# A helical minibinder against MraZ

The target is MraZ, a bacterial transcriptional regulator. The site is a patch of β-strands and neighbouring loops that presents a mix of aromatic, aliphatic and polar side chains.

Target sequence: MAGLLGFYQRSLDDKGRLVLPPELRNRLDPQVVMSRWYDNSLALFREAEYSRFAASLHRLGSSDPKIRTARREIFGGACLVGIDAQGRMSVPERLLEGVLMDREKDRDLVLLGDWNKVLIHSGLRYTDMARKDQVNLDEALSSVEMSAREGLPPEDNEEEIVTVSG

The binder has 67 residues arranged in two helices.

Starting sequence: SAERDLLKGMMAQVNRIAMAQVSGYLKQIQKNKGDKKLEAELERQIKRILDRANAILRALMRAIDAA

The two are predicted to dock like this:
């Protein structure tokens, strides 16, 4: 598996530093590009992946106001951040301002691998829209598993969720 | 491919659900700061959720590689 994967919880220290889990750090460069991302999050990219993403975003043109806003926030706010020998990286204050709800109390971050990037969210600021929408994950999973086994064409249910009932 | 796109959409949904669950427990921990027994229990629930989500994500990745 070559992509960035996994779901992790980490806390900022009192100096605004974050320790990356080894599973993610071992697949990142000693320096990464950190940028604003959707839903009040941050993304970490390898430099090569960021360059490919930036080129793709640039090719979309600028007729859509949402694309123009994304380009401004992502390109204008990006910076190179080093990861030290212990896997720590400093999150610049200006980027924390876009992520955290309360600088004093909001130190619990959730990290997740998303193939070519790592996403970083505040645990306190995240809005649980999926629970409010009452998505039945077990039913969605069963539908996907049945389709894959029987060779049926995939349905247009990209929002379906996979989980283990607990 | 359409199959790969569907599986990637399922991974995105697993991430969304796991994030919502972990966020909910973190909010409970913050609301109940000082209750060390409750904090420890909620931290164990967070770890359980993370482990389950990662198991599912690994399985989806294997399915994407096979598709």
């Amino acid at each position: 598996m070559a992509g960035l994967l996994g779901f992790y919880q980490r806390s900022l220290d009192d100096k605004g530093r974050l320790v990356l889990p080894p599973e993610l750090r071992n697949r990142l460069d000693p320096q990464v590009v950190m940028s604003r991302w959707y839903d009040n999050s941050l993304a970490l990219f390898r430099e090569a992946e960021y360059s490919r993403f930036a080129a793709s975003l640039h090719r979309l043109g600028s007729s859509d106001p949402k694309i123009r806003t994304a380009r401004r926030e992502i390109f204008g706010g990006a910076c190179l951040v080093g990861i030290d020998a212990q896997g720590r990286m400093s999150v610049p204050e200006r980027l924390l301002e876009g992520v955290l709800m309360d600088r004093e109390k909001d130190r619990d971050l959730v990290l997740l691998g998303d193939w070519n990037k790592v996403l970083i969210h505040s645990g306190l600021r995240y809005t649980d829209m999926a629970r409010k929408d009452q998505v039945n994950l077990d039913e969605a999973l069963s539908s996907v598993e049945m389709s894959a086994r029987e060779g049926l064409p995939p349905e247009d249910n990209e929002e379906e969720i996979v989980t283990v009932s607990g | 491919s359409a199959e790969r796109d569907l599986l990637k959409g399922m991974m995105a949904q697993v991430n969304r659900i796991a994030m919502a669950q972990v966020s909910g427990y973190l909010k409970q921990i913050q609301k109940n700061k000082g209750d060390k027994k409750l904090e420890a229990e909620l931290e164990r629930q967070i770890k359980r959720i993370l482990d389950r989500a990662n198991a599912i994500l690994r399985a989806l990745m294997r399915a994407i590689d096979a598709a």

Nothing here is measured experimentally: the structures and binding effects are all computational predictions. Each candidate is one mutation away from the current lead, the best design so far.

## Around the central strands

We begin with R to E at position 52, in helix 2. With the starting design as the baseline, it lowers predicted affinity. Binder R52 has no steady partner on the target, yet the glutamate variant cannot be placed reliably. The contacts do not explain this, and R52 stays.

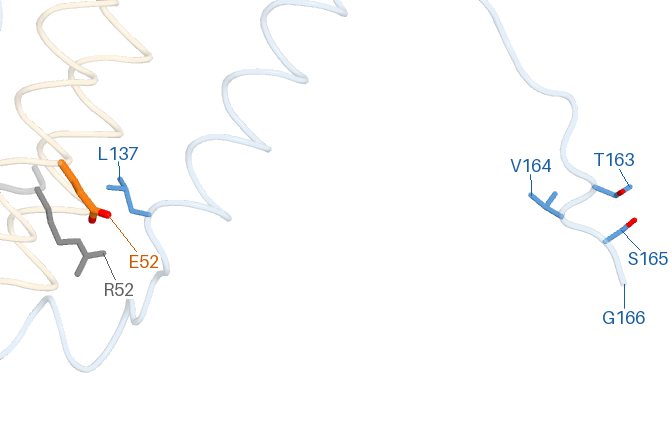
R to E at position 52 with target L137 and T163 to G166, showing the old side chain in gray, the new in orange and target residues in blue. In every panel, a dashed line is a polar contact in that particular model; some don't hold up in repeat predictions, and the text doesn't count them.

M to V at position 19 makes predicted binding weaker. From helix 1, the methionine reaches target F7, V110, H121 and Y126, whereas valine leaves the binding mode uncertain. A short, β-branched side chain probably cannot fill that space, and it also suits a helix less well.

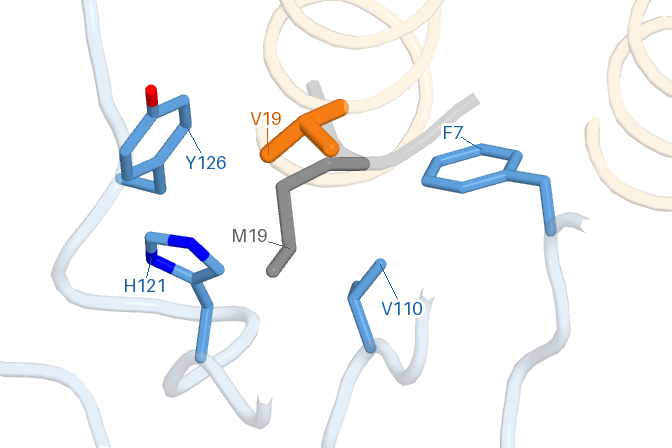
M to V at position 19, with target F7, V110, H121 and Y126.

With Q to N at position 13, computed binding comes out about equal to the current lead. Neither amide holds a contact with the target from this part of helix 1, so losing a methylene seems to matter little. The lead keeps Q13.

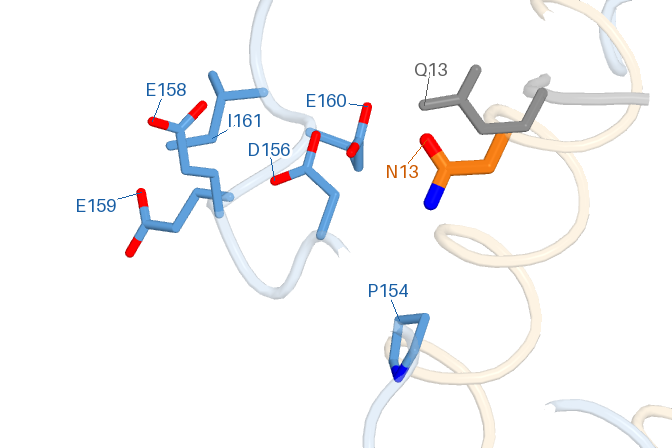
Q to N at position 13, with target P154, D156 and E158 to I161.

For N to T at position 54, modelled affinity falls relative to the current lead. This helix 2 asparagine lies against target G6 and F7 and hydrogen-bonds to the F7 backbone. Threonine gives no dependable model of the complex; its hydroxyl may sit too close to the helix to replace the amide.

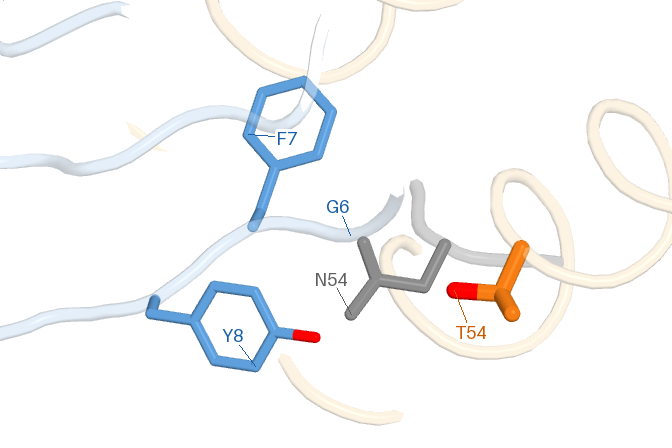
N to T at position 54, with target G6, F7 and Y8.

M to L at position 19 is expected to improve binding. The binder shifts, but leucine meets the same target residues as methionine: F7, V110, H121 and Y126. It plausibly supplies similar hydrophobic bulk with less flexibility to lose on binding. This candidate becomes the current lead.

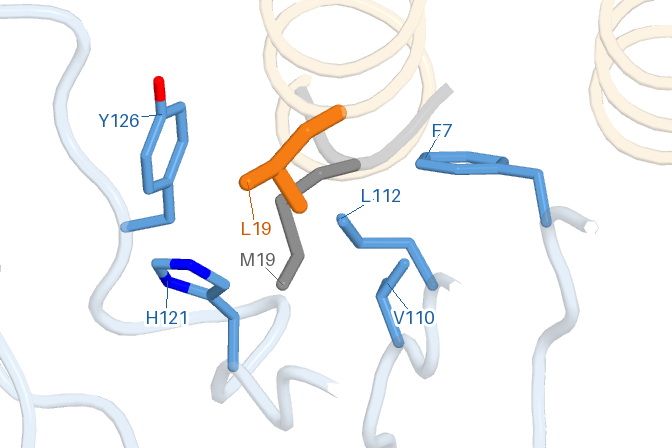
M to L at position 19, with target F7, V110, L112, H121 and Y126.

## Along helix 2

The candidate with E to R at position 43 is predicted to be affinity-enhancing. Glutamate has no stable contact here, while arginine forms a salt bridge with target D108. Offering that carboxylate a long, positive partner in place of another acid is the likely benefit. R43 joins L19 in the current lead.

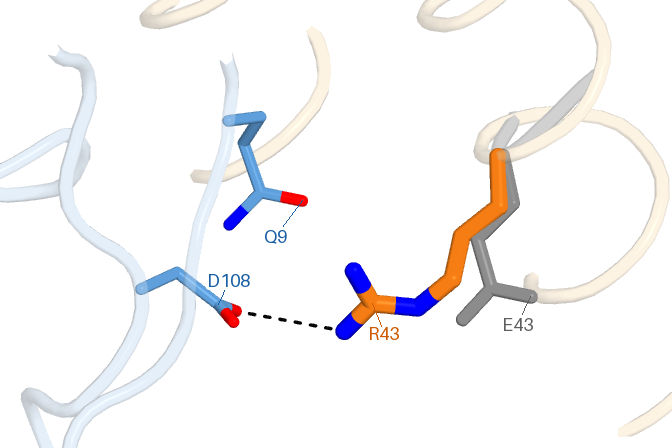
E to R at position 43, with target Q9 and D108 and the old binder overlaid on the new pose.

Against that baseline, L to D at position 57 lowers predicted affinity. Leucine covers target G6, which aspartate only grazes. Binder L50 gains contact with target Q9, but this apparently cannot offset the lost packing and the cost of bringing a charge to the interface without a partner.

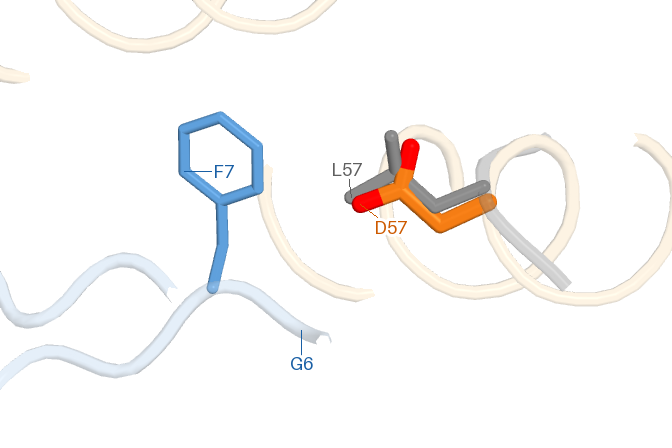
L to D at position 57, with target G6 and F7 and the old binder overlaid on the new pose.

R to Y at position 43 makes modelled binding weaker. Tyrosine still reaches target D108, but a hydrogen bond replaces the salt bridge. This suggests that the positive charge matters as well as the reach, and R43 stays.

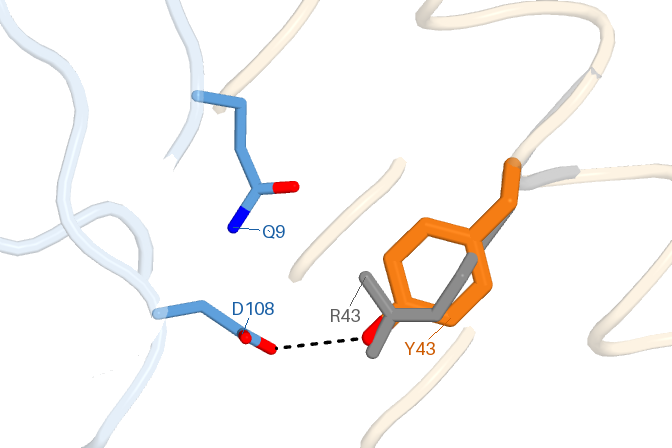
R to Y at position 43, with target Q9 and D108 and the old binder overlaid on the new pose.

## The middle of helix 1

With A to K at position 20, predicted binding comes out weaker than for the current lead. Alanine just brushes target Y126 and D128. Lysine could in principle pair with that aspartate, but the binder moves and the new side chain only skims Y126.

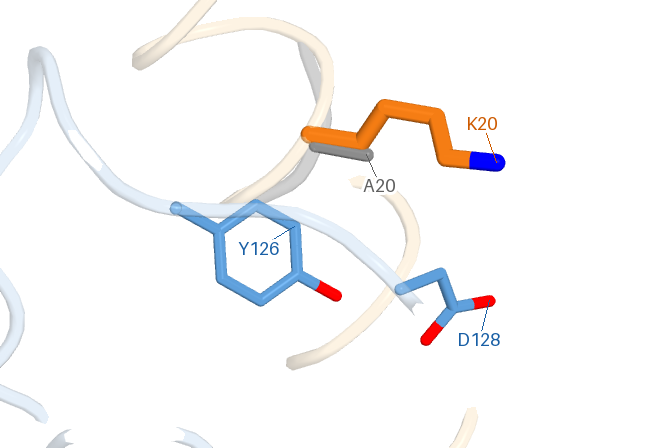
A to K at position 20, with target Y126 and D128.

For L to A at position 19, computed affinity falls sharply. Alanine keeps target F7 and Y126 but loses V110 and H121, and binder N54 no longer packs against target F7. A lone methyl probably leaves a cavity, with effects that extend to the other helix.

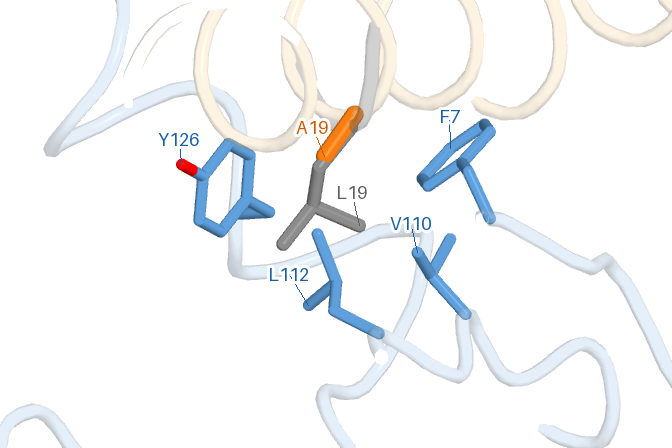
L to A at position 19, with target F7, V110, L112 and Y126 and the old binder overlaid on the new pose.

N to V at position 15 is expected to weaken binding greatly. Both residues touch target L112, but the binder repositions: its M11 leaves target L5 and its L57 leaves target G6, while its L50 picks up target Q9. Valine looks like a natural neighbour for a leucine, yet its branched shape may disturb the seating of both helices.

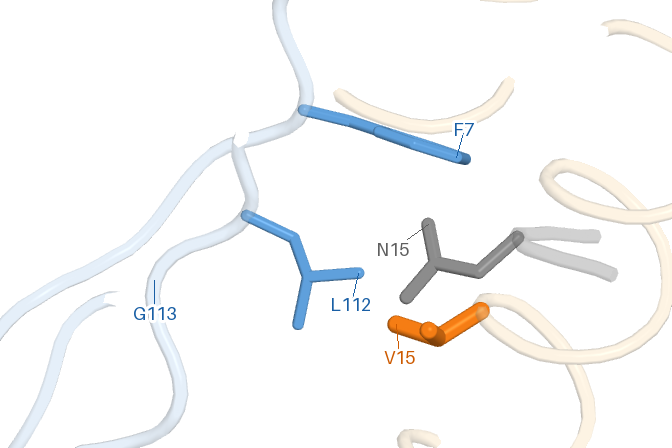
N to V at position 15, with target F7, L112 and G113.

The candidate with S to W at position 23 is predicted to be strongly affinity-lowering. Serine tucks against target Y126 and hydrogen-bonds to the backbone of G123 and Y126. With tryptophan, no convincing bound arrangement emerges. The indole is presumably too large for this close approach, and the serine hydroxyl is gone.

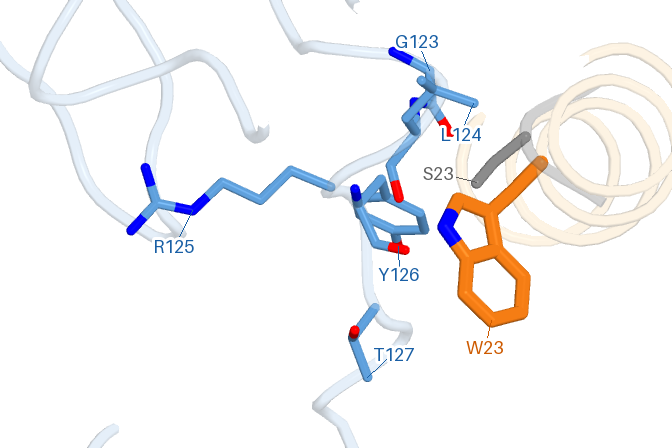
S to W at position 23, with target G123 to T127 and the variant overlaid on the earlier design's pose.

Relative to the current lead, A to R at position 20 keeps predicted affinity near baseline. The binder shifts, and arginine rests against target D128, which alanine hardly reaches, but there is no net gain. Since lysine fares worse, positive charge alone does not explain this position. The lead retains A20.

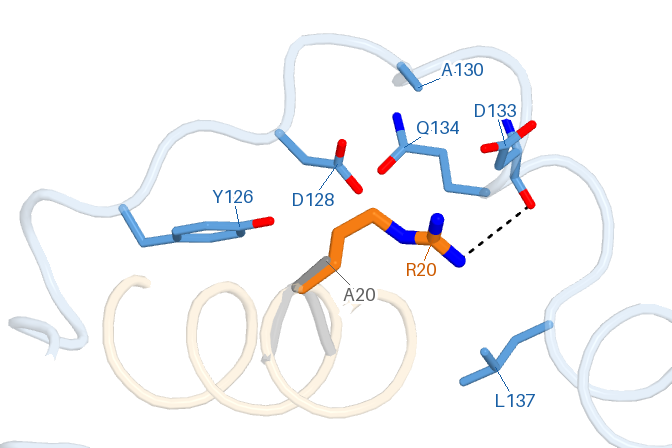
A to R at position 20, with target Y126, D128 and nearby residues and the old binder overlaid on the new pose.

## Toward the ends of helix 2

I to Y at position 64 makes predicted binding stronger. Both side chains lie against target W115, but an aromatic ring may offer the indole a broader surface. Binder L50 also gains target Q9 and binder L57 gains target L5, so the benefit could be spread along the helix. Y64 is carried forward with L19 and R43.

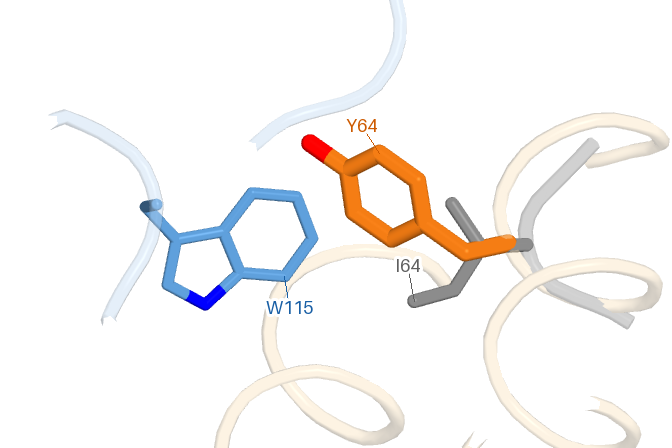
I to Y at position 64, with target W115 and the old binder overlaid on the new pose.

With R to Y at position 43, now in the Y64 background, computed binding comes out weaker than for the current lead. The binder shifts, and the salt bridge to target D108 again gives way to a hydrogen bond. Seeing this in both backgrounds strengthens the case for a charged partner.

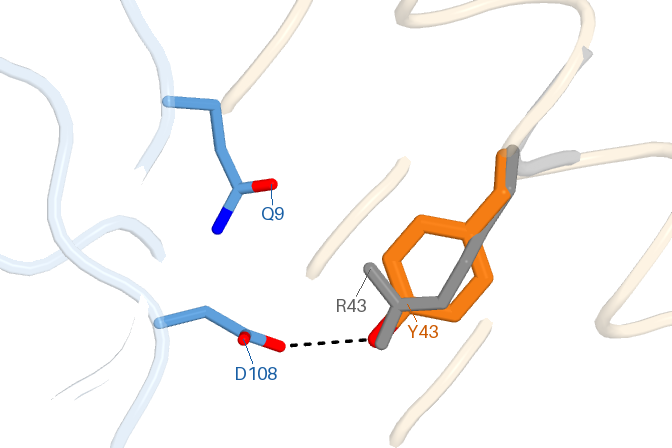
R to Y at position 43, with target Q9 and D108 and the old binder overlaid on the new pose.

## Around target F7 and its strand

For L to Y at position 19, predicted affinity falls. Tyrosine keeps leucine's partners and adds a hydrogen bond to the backbone of target S122. The binder moves, however, and its V22 gains packing against target F7 while its N54 loses it. The ring seems to cost more in fit than the new bond repays, so L19 stays.

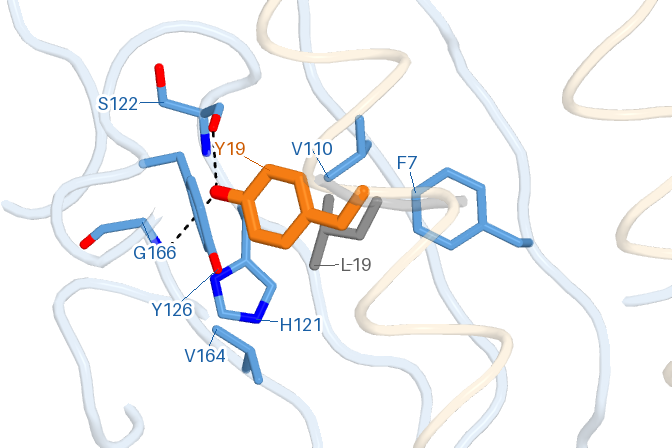
L to Y at position 19, with target F7, V110, H121, S122 and Y126.

L to Q at position 50 is expected to improve binding. From helix 2, leucine touches target F7, Y8 and Q9; glutamine keeps the packing against F7 and Y8 and hydrogen-bonds to the Q9 backbone. The binder also settles differently, bringing its V22 and A53 onto target F7 and its I46 onto target Q9. Glutamine probably suits this strand because its methylenes can pack while its amide satisfies the backbone. Q50 enters the current lead.

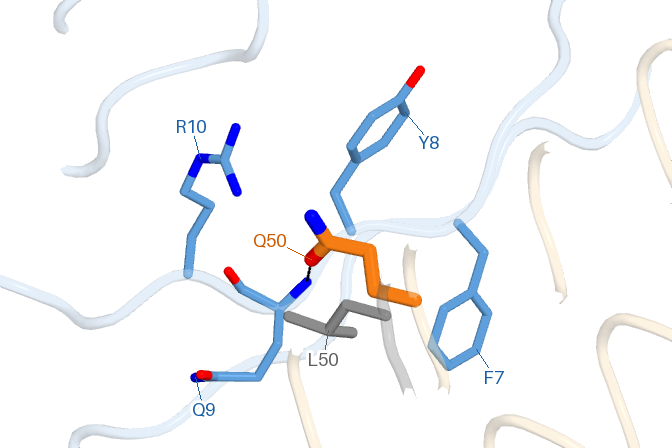
L to Q at position 50, with target F7, Y8, Q9 and R10.

The candidate with N to I at position 54 is modelled as affinity-lowering. Asparagine's packing and backbone hydrogen bond at target F7 are exchanged for contact with Y8. The binder shifts, and its L57 loses target L5. Isoleucine and threonine both lack the amide and both are β-branched, so either feature could be responsible. N54 stays.

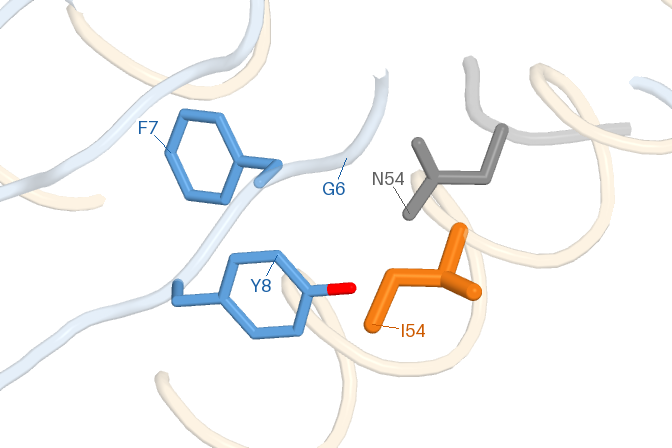
N to I at position 54, with target G6, F7 and Y8.

## The whole interface

The best design of the series combines M to L at position 19, E to R at position 43, L to Q at position 50 and I to Y at position 64. Its predicted binding is far stronger than that of the starting design, and its interface is modelled with confidence.

Final sequence: SAERDLLKGMMAQVNRIALAQVSGYLKQIQKNKGDKKLEAELRRQIKRIQDRANAILRALMRAYDAA

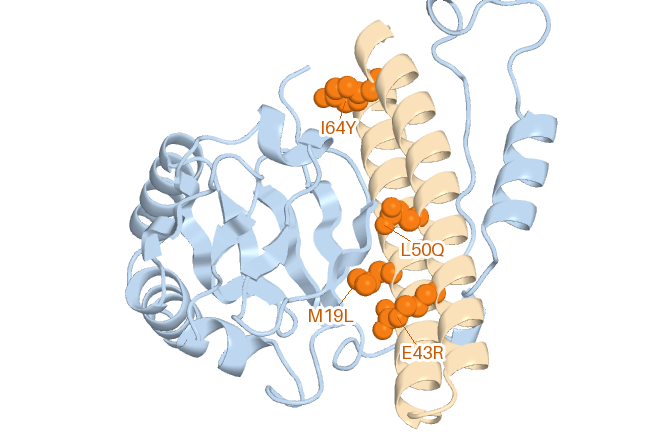
The final complex, with the target in pale blue, the binder in pale orange and side chains that differ from the start as orange spheres.

On helix 1, the predictions favor a medium-sized hydrophobic residue at position 19, facing target F7, V110, H121 and Y126. Leucine is the best of those tried, with both smaller and bulkier residues doing worse. On either side, they favor keeping asparagine at position 15 against target L112 and a small serine at position 23 against the backbone of target G123.

On helix 2, they favor amides at positions 50 and 54 to hydrogen-bond with the backbone of target Q9 and F7. Around these go arginine at position 43 for target D108, leucine at position 57 over target L5 and G6, and tyrosine at position 64 against target W115, which binder K8, M11 and M61 also contact.

The predictions argue against β-branched replacements at binder positions 15, 19 and 54, a bulky ring at 23, lysine at 20, tyrosine in place of arginine at 43, and acids at 52 or 57. An extra contact appears to help only when the rest of the binder remains well seated.